# Reading a nanobody interface on a MoaD/ThiS family protein

The surface covered by the nanobody in this series belongs to a MoaD/ThiS family protein. It spans several β-strands, part of a helix and the neighboring loops, including the C-terminal tail, and it mixes aromatic, polar and charged side chains. Every structure and outcome described here was predicted by computation, and none was measured.

Target sequence: MIDALFFGRVAEALGQRRTQIDVPAEGLSLLSLRARLFIGDDDSKVLMSVNQVIQSGDQALHDGDEVAFFSVFSGG

Starting nanobody sequence: EVQLVESGGGLVQPGRSLTLSCAASGFTVSGNVMGWYRQAPGKQRELVAAIQDKGTMYADSVKGRFTISRDNAKNSIYLQMNSLRPEDTALYYCAAEYYSTSGEYWGQGTQVTVSS

This is the structural model for those sequences.
């Protein structure tokens, strides 16, 4: 199980602030999870963290990981 | 009117600590996304840390050195910066996003300079 946290506008869009997600037998990557949660090109502006550290690339996710998704605070 | 007022910036030596404060008015910090951004000269503004409810996140370059916290009674957030390095030199901004609206709010910034 992975804990998924949703911040700000992401939480509003998904209608929830937290959920648990199973890691399937074939594995689960950070970018595949983002794509699954945010169907379409809008996921390119969603920032991610794994275990409270912001990530810019893909990585494998494991049971017990905490993953957070949030939008960039736009200044312009 | 929403206001975010940063304070606590200054000139410090490498290896020292500094605490930034951000006092909010016009909304409550609890339940909303709050964060610290920084911008060094010639660089893009980057997220340093963010907090919502019990969740926190940090830029990789500050994890283990910086801690974001919230004081609901003072309607404020803080950034405890330990083991400061010259590359932490930047203008630090407090930012807020209302959960239930599309509003984004920024403070004016507080300068942190880390130099021997």
């Amino acid at each position: 199980m992975i804990d998924a946290l949703f911040f700000g506008r992401v939480a509003e869009a998904l209608g929830q602030r937290r959920t648990q997600i199973d890691v399937p037998a074939e594995g689960l990557s950070l970018l595949s999870l983002r794509a699954r949660l945010f169907i379409g090109d809008d996921d390119s502006k969603v920032l991610m963290s794994v275990n409270q550290v912001i990530q810019s690339g893909d990585q494998a996710l494991h049971d017990g990981d905490e993953v957070a998704f949030f939008s960039v605070f736009s200044g312009g | 009117e929403v206001q975010l007022v940063e304070s606590g910036g200054g000139l410090v030596q490498p290896g020292r600590s500094l605490t930034l404060s951000c006092a909010a008015s016009g909304f409550t910090v609890s339940g909303n996304v709050m964060g610290w951004y920084r911008q060094a000269p010639g660089k893009q503004r980057e997220l340093v840390a963010a907090i919502q409810d019990k969740g926190t996140m940090y830029a990789d370059s500050v994890k283990g050195r910086f801690t974001i916290s919230r004081d609901n009674a003072k309607n404020s957030i803080y950034l405890q910066m330990n083991s400061l390095r010259p590359e932490d030199t930047a203008l630090y901004y407090c930012a807020a996003e209302y959960y239930s609206t599309s509003g984004e709010y920024w403070g004016q910034g507080t300068q942190v300079t880390v130099s021997s």

Residues are numbered sequentially along each chain, not by an antibody scheme. Each candidate was made from the running best and compared with it.

## 1. G103D

G103D, in the binder's CDR3, came out about level with the starting design in the prediction. Neither version could be placed reliably on the target, so there were no contacts to interpret. The starting design remained the running best.

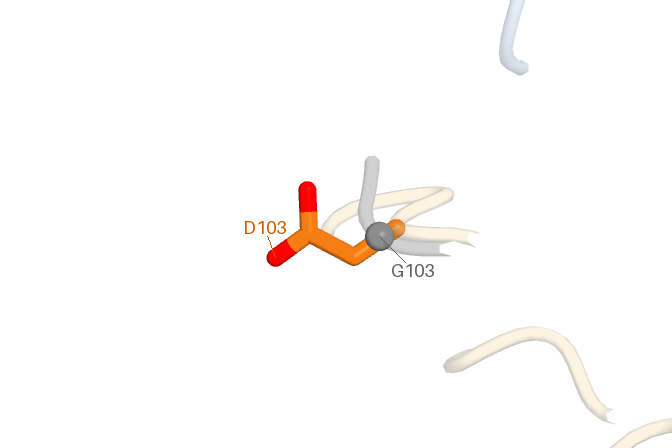
G103D, with the old binder laid onto the new pose, the old residue gray and the new one orange; target residues, blue in these close-ups, are too distant to be drawn here. The close-ups each come from a single predicted structure, whose polar contacts are dashed; only those that persist from model to model count as bonds in the text.

## 2. Q52H

Q52H, in CDR2, underperformed in silico. It exchanged a flexible amide for an imidazole ring, but with no dependable complex for either version, contacts could not explain the decline.

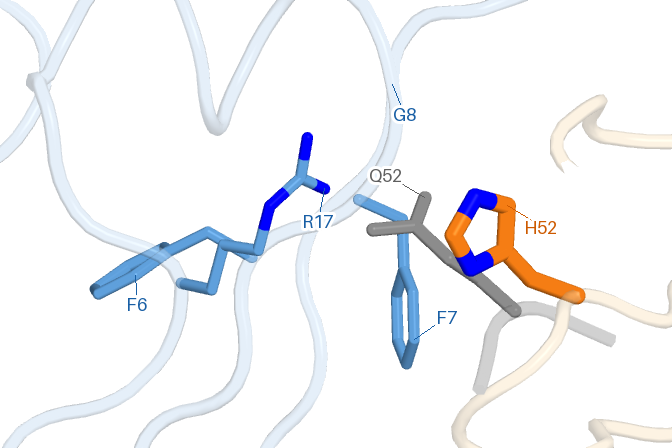
The binder's Q52H with target F6, F7, G8 and R17.

## 3. G31D

G31D, in CDR1, came out far ahead in the prediction and became the running best. The nanobody now took up a well-defined position, with a backbone hydrogen bond linking D31 to target R17. Aspartate restricts the backbone more than glycine does, so it may have steadied the loop. Its negative charge may also have suited the nearby arginine, although no salt bridge was seen.

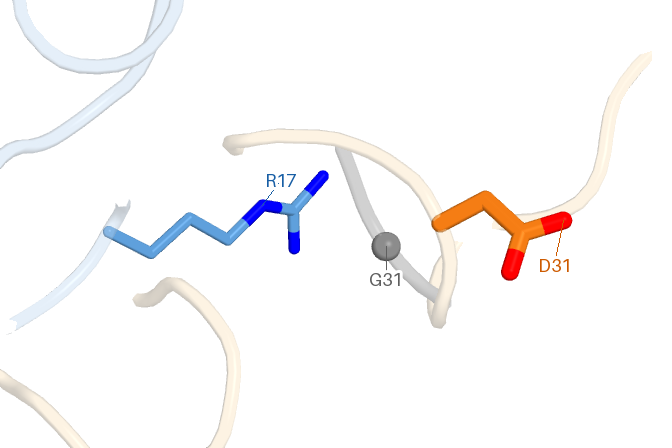
G31D with target R17.

## 4. D53T + Y99F

D53T + Y99F was computed to be strongly unfavorable. In the running best, D53 of CDR2 formed a salt bridge with target R17. Y99 of CDR3 lay against target G8 and R17 and hydrogen-bonded to the G8 backbone.

Threonine removed the charge and phenylalanine the hydroxyl, and the candidate could not be placed reliably. Either loss, or both, could have been responsible.

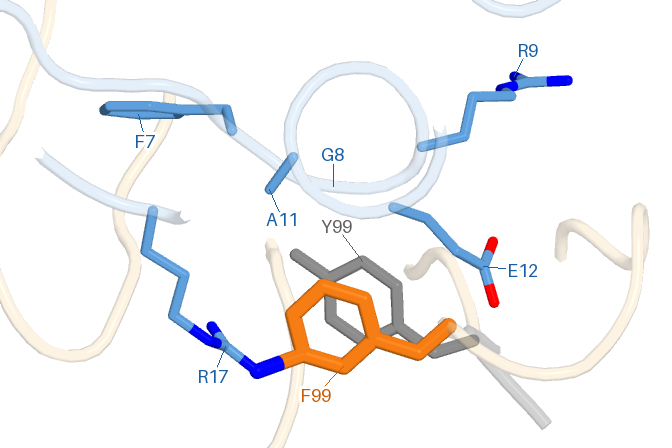
Y99F with target F7, G8, R9, A11, E12 and R17.

## 5. A59V

A59V, in CDR2, made little difference in the prediction and was not kept. Alanine and valine both only grazed target I54, so the larger side chain apparently found little extra surface to bury.

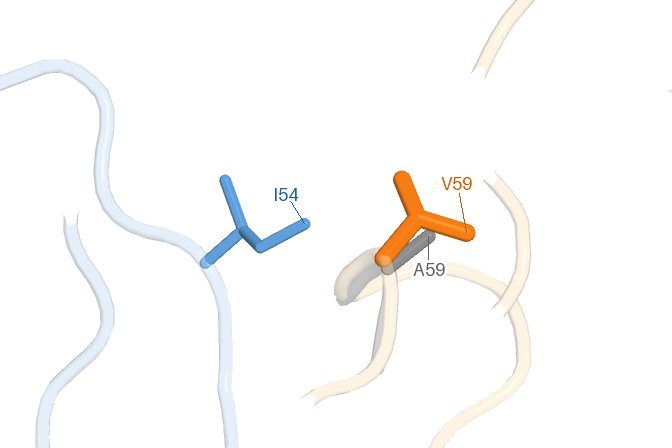
A59V with target I54.

## 6. E97Y

E97Y, in CDR3, underperformed by a wide margin in silico. E97 had rested against target G8, R9 and F73, forming a salt bridge with R9 and a hydrogen bond to its backbone. With tyrosine there, the complex became uncertain. A neutral ring cannot replace a salt bridge, and in this background the binder may have had too little support elsewhere to absorb the loss.

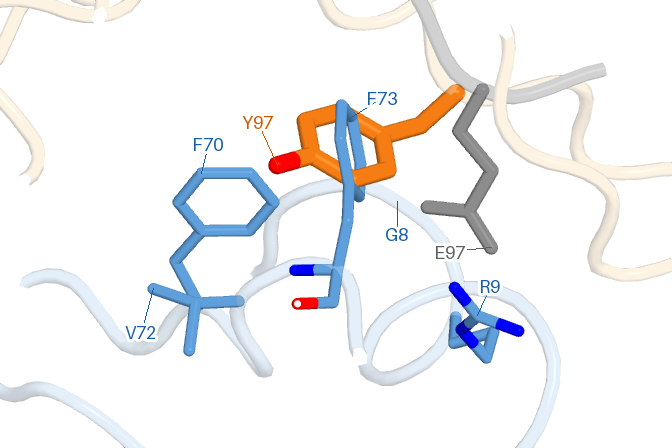
E97Y laid onto the earlier design's pose, with target G8, R9, F70, V72 and F73.

## 7. A96L

A96L, also in CDR3, came out far behind in the prediction. A96 had only brushed target F73, yet the leucine version had no dependable placement. Light contact does not guarantee spare room: the bulkier side chain may have crowded the base of the binder's own loop.

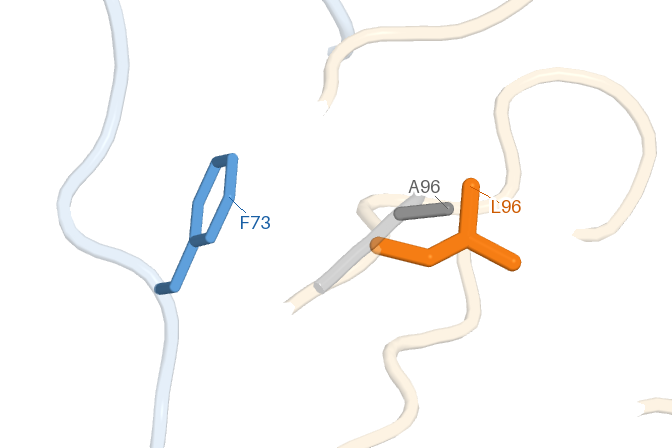
A96L with target F73.

## 8. M57Y + E97Y

The pair M57Y + E97Y was computed to be highly unfavorable. M57 of CDR2 had nestled among target F7, I54, A68 and F70, a hydrophobic patch that a flexible methionine can mold itself to. The candidate gave no trustworthy complex. A rigid ring might fit that patch poorly, but E97Y alone had already caused a large decline, so the effect of M57Y could not be separated.

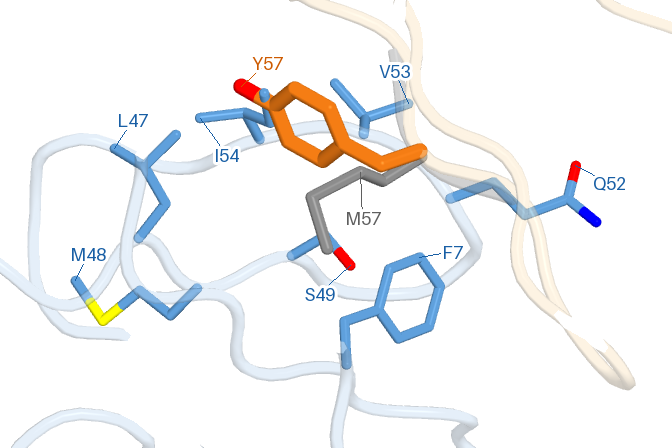
M57Y laid onto the earlier design's pose, with target residues including F7, S49, Q52 and I54.

## 9. V33W + E104Y

V33W + E104Y fell far behind the running best in the prediction. V33 of CDR1 had sat against target F7, G8, F70 and F73. E104 of CDR3 had formed a salt bridge with target R9, touched F73 and hydrogen-bonded to the backbone of S74 and G75.

The candidate's position on the target was unresolved. Tryptophan may have overfilled the space among the aromatic rings, and tyrosine lacked the carboxylate that linked the target's helix and tail, but neither substitution was tested alone.

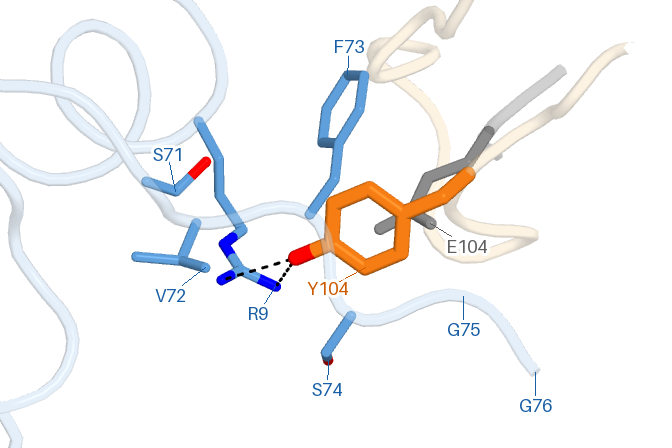
E104Y with target R9 and the tail from S71 to G76.

## 10. D53S + T56I

D53S + T56I, both in CDR2, greatly underperformed in silico. Serine could not keep the salt bridge from D53 to target R17, whereas T56 had only skimmed target F7, Q52 and E66. No reliable complex emerged. Together with candidate 4, this suggested that the charge at binder position 53 mattered, although a second substitution clouded each result.

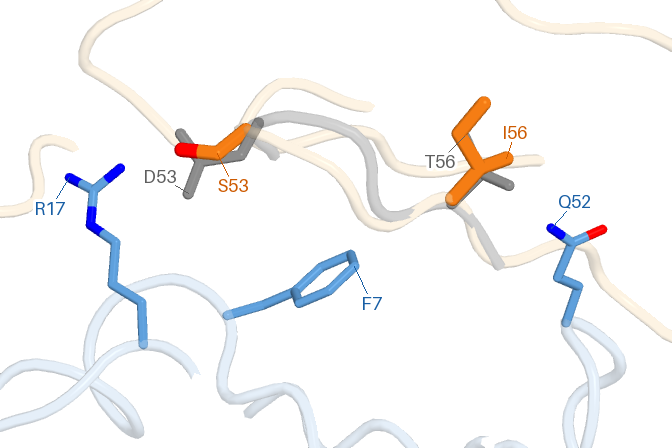
T56I and D53S laid onto the earlier design's pose, with target F7, R17 and Q52.

## 11. T56Q + A59V

T56Q + A59V outperformed the running best in silico, and both substitutions were carried forward alongside G31D. Local contacts hardly changed: Q56 still skimmed target F7, Q52 and E66, and V59 grazed target I54. Elsewhere, binder M57 gained contact with target S49, and binder S102 gained a hydrogen bond to target E12.

Because A59V alone had been neutral, the gain probably required T56Q, by itself or with the valine. A small shift in how the binder sat could account for the new contacts.

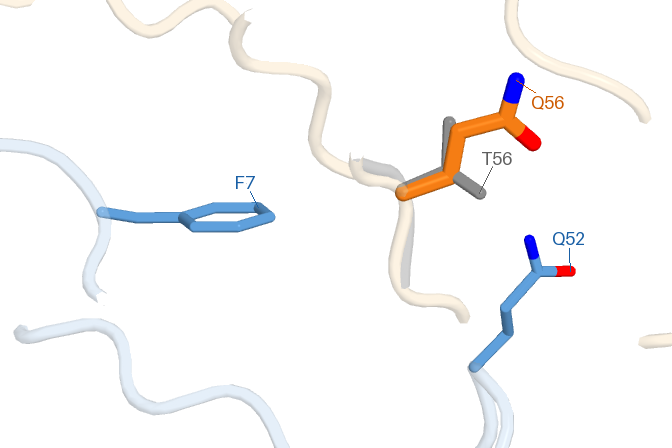
T56Q with target F7 and Q52.

## 12. Q56T + E97Y

Q56T + E97Y came out far behind the new running best in the prediction. It restored threonine at a position in light contact with the target and again removed the salt bridge from E97 to target R9, leaving the placement uncertain. In the running best, E97 also lay near the like-charged target E12, but any relief of that repulsion was evidently not enough.

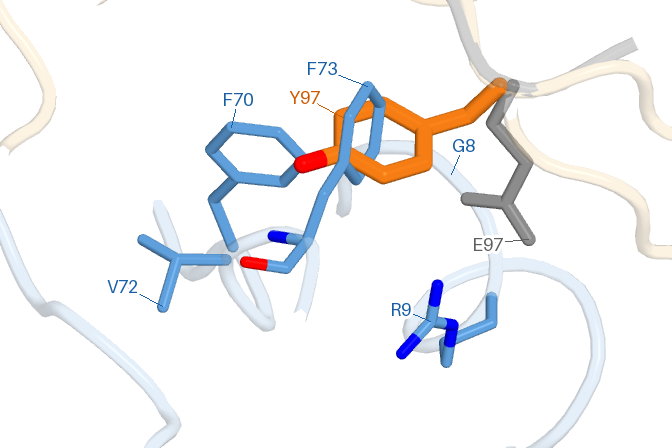
E97Y laid onto the earlier design's pose, beside target G8, R9, F70, V72 and F73.

## 13. E97Y

E97Y by itself, now with Q56 retained, was again computed to be strongly unfavorable. The glutamate's contacts with target G8, R9 and F73 gave way to an ill-defined complex. The reversion in candidate 12 was therefore not needed for a large decline.

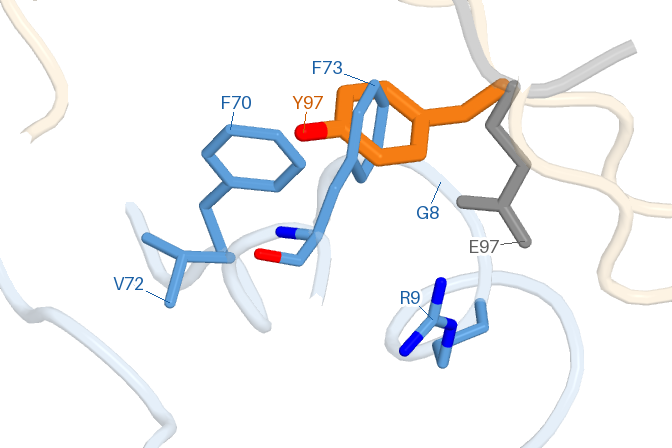
E97Y superposed on the earlier design's pose, with target G8, R9, F70, V72 and F73.

## 14. K54E + E97Y

K54E + E97Y came out ahead in the prediction and became the running best. K54 of CDR2 had made no consistent contact, whereas E54 lay against target R17. Y97 kept contact with target G8, R9 and F73, and it both touched and hydrogen-bonded to target E12, where glutamate had faced a like charge.

The surrounding interface shifted too. Binder Y99 regained its hydrogen bond to the target G8 backbone and picked up contact with A11. Binder V33 lost contact with target G8 and F73, and binder L47 with target V72.

Only K54E distinguished this candidate from candidate 13, so it was what made the tyrosine acceptable. Replacing a positive charge with a negative one near target R17 plausibly secured CDR2 well enough for the binder to give up a salt bridge in CDR3. K54E was never tried alone, so whether Y97 added a benefit of its own remained open.

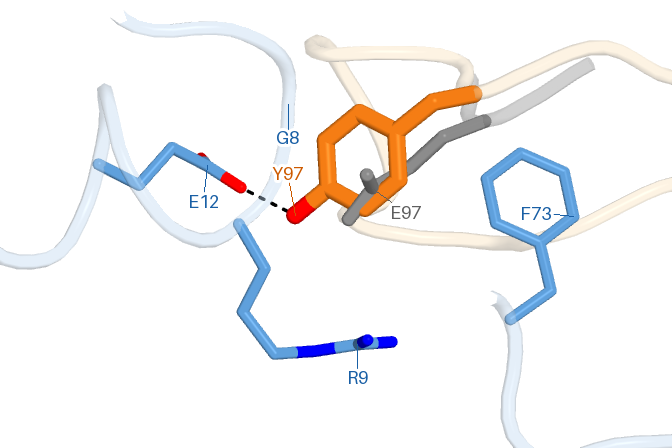
E97Y with target G8, R9, E12 and F73.

## 15. Y58G + Y97G

Y58G + Y97G underperformed heavily in silico. Y58 of CDR2 had paired with target Q52 and I54 through backbone-to-backbone hydrogen bonds, and Y97 had covered target G8, R9, E12 and F73. The candidate had no settled position on the target.

Glycine can still make backbone hydrogen bonds, but its flexibility may have loosened the pairing at position 58, while at position 97 it removed the whole side chain. The two effects could not be told apart.

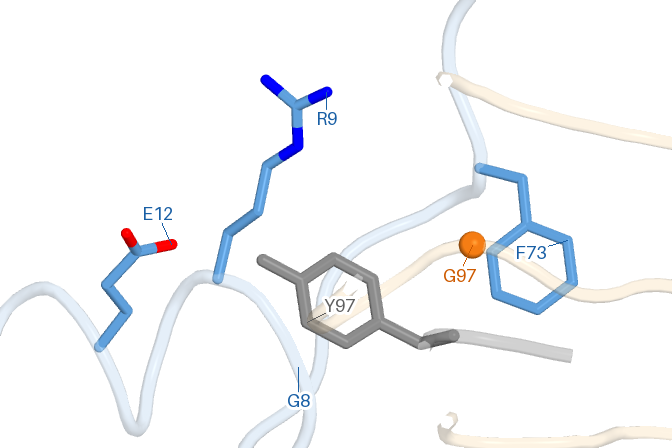
Y97G with target G8, R9, E12 and F73.

## 16. Q52E + M57L

Q52E + M57L, both in CDR2, was computed to be highly unfavorable, though the complex stayed well defined. Binder E52 still touched target F7 but lacked the glutamine's hydrogen bond to the F6 backbone, perhaps because a carboxylate cannot donate one as an amide can. L57 kept target F7 and I54 but traded the hydrophobic A68 and F70 for the polar S49 and Q52.

Binder K63 also lost its hydrogen bond to target Q52, and a new salt bridge from binder E54 to target R18 did not make up the difference. Either substitution could have driven the decline.

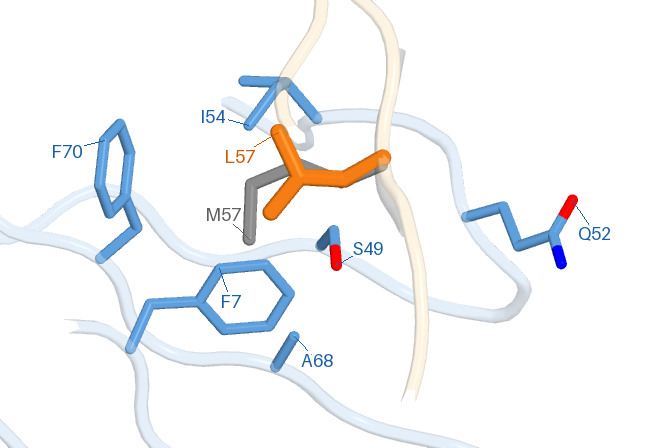
M57L with target F7, S49, Q52, I54, A68 and F70.

## 17. A50M

A50M, in CDR2, was computed to be roughly neutral and was not kept. Methionine retained the alanine's contacts with target F7 and F70 and also reached F73. Binder L47 gained target I54 but lost target L47, binder M57 gained target S49 and Q52 but lost A68, and binder V33 lost target F70. The longer side chain seemed to redistribute the packing without improving it.

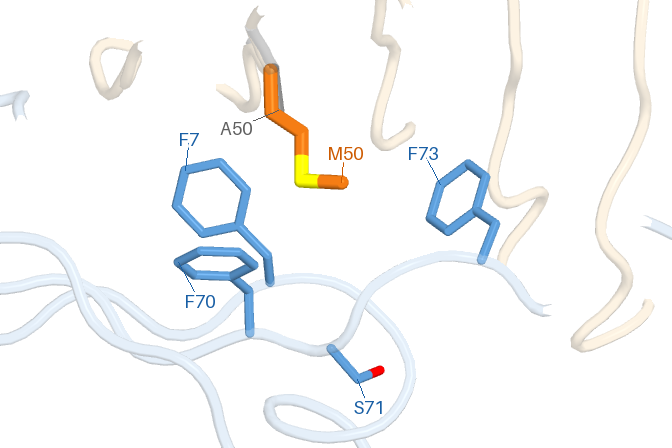
A50M with target F7, F70, S71 and F73.

## What the predictions favor on this target

The best design overall was candidate 14, which carried G31D + K54E + T56Q + A59V + E97Y and came out far ahead of the starting design in the prediction.

Final nanobody sequence: EVQLVESGGGLVQPGRSLTLSCAASGFTVSDNVMGWYRQAPGKQRELVAAIQDEGQMYVDSVKGRFTISRDNAKNSIYLQMNSLRPEDTALYYCAAYYYSTSGEYWGQGTQVTVSS

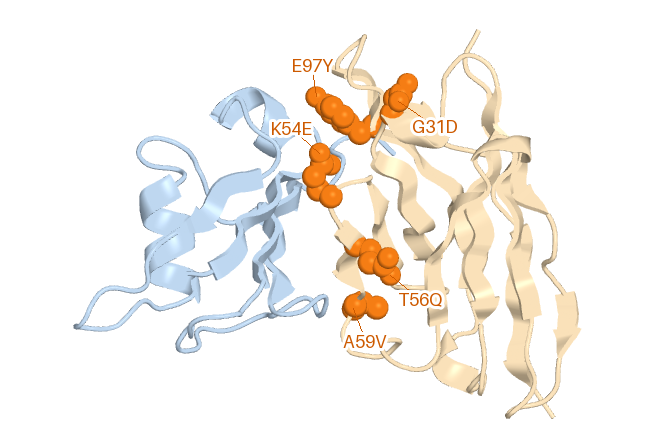
The whole final complex, with the target pale blue, the binder pale orange and the side chains that differ from the start shown as orange spheres.

The predictions favor small or flexible hydrophobic side chains over target F7 and F70, supplied here by binder V33, A50 and M57. The framework extended this cover: binder L47 met target L47 and F70, while binder Y37 and W106 joined A95 of CDR3 around target F73.

Near the target's arginines, they favor acidic residues. On the R17 side these were binder D31, E54 and probably D53, and at R9 it was binder E104, which also held the backbone of target S74. Binder position 97 could use glutamate to pair with target R9 or tyrosine to hydrogen-bond with target E12, but tyrosine was favorable only alongside K54E.

They also favor keeping hydrogen bonds to the target's backbone, from the amide of binder Q52 to F6, from binder Y99 to G8, and from the main chain of binder Y58 to Q52 and I54. Binder K63 and S102 added polar links to target Q52 and E12, respectively.

The clearest things to avoid are leucine at binder position 96 and tyrosine at 97 while lysine remains at 54. Histidine at 52 was also unfavorable in the starting design. Large aromatics at 33 or 57, loss of the acids at 53 or 104, glycine at 58 or 97, and Q52E, M57L and Y99F all deserve caution, though each was tested only as part of a pair.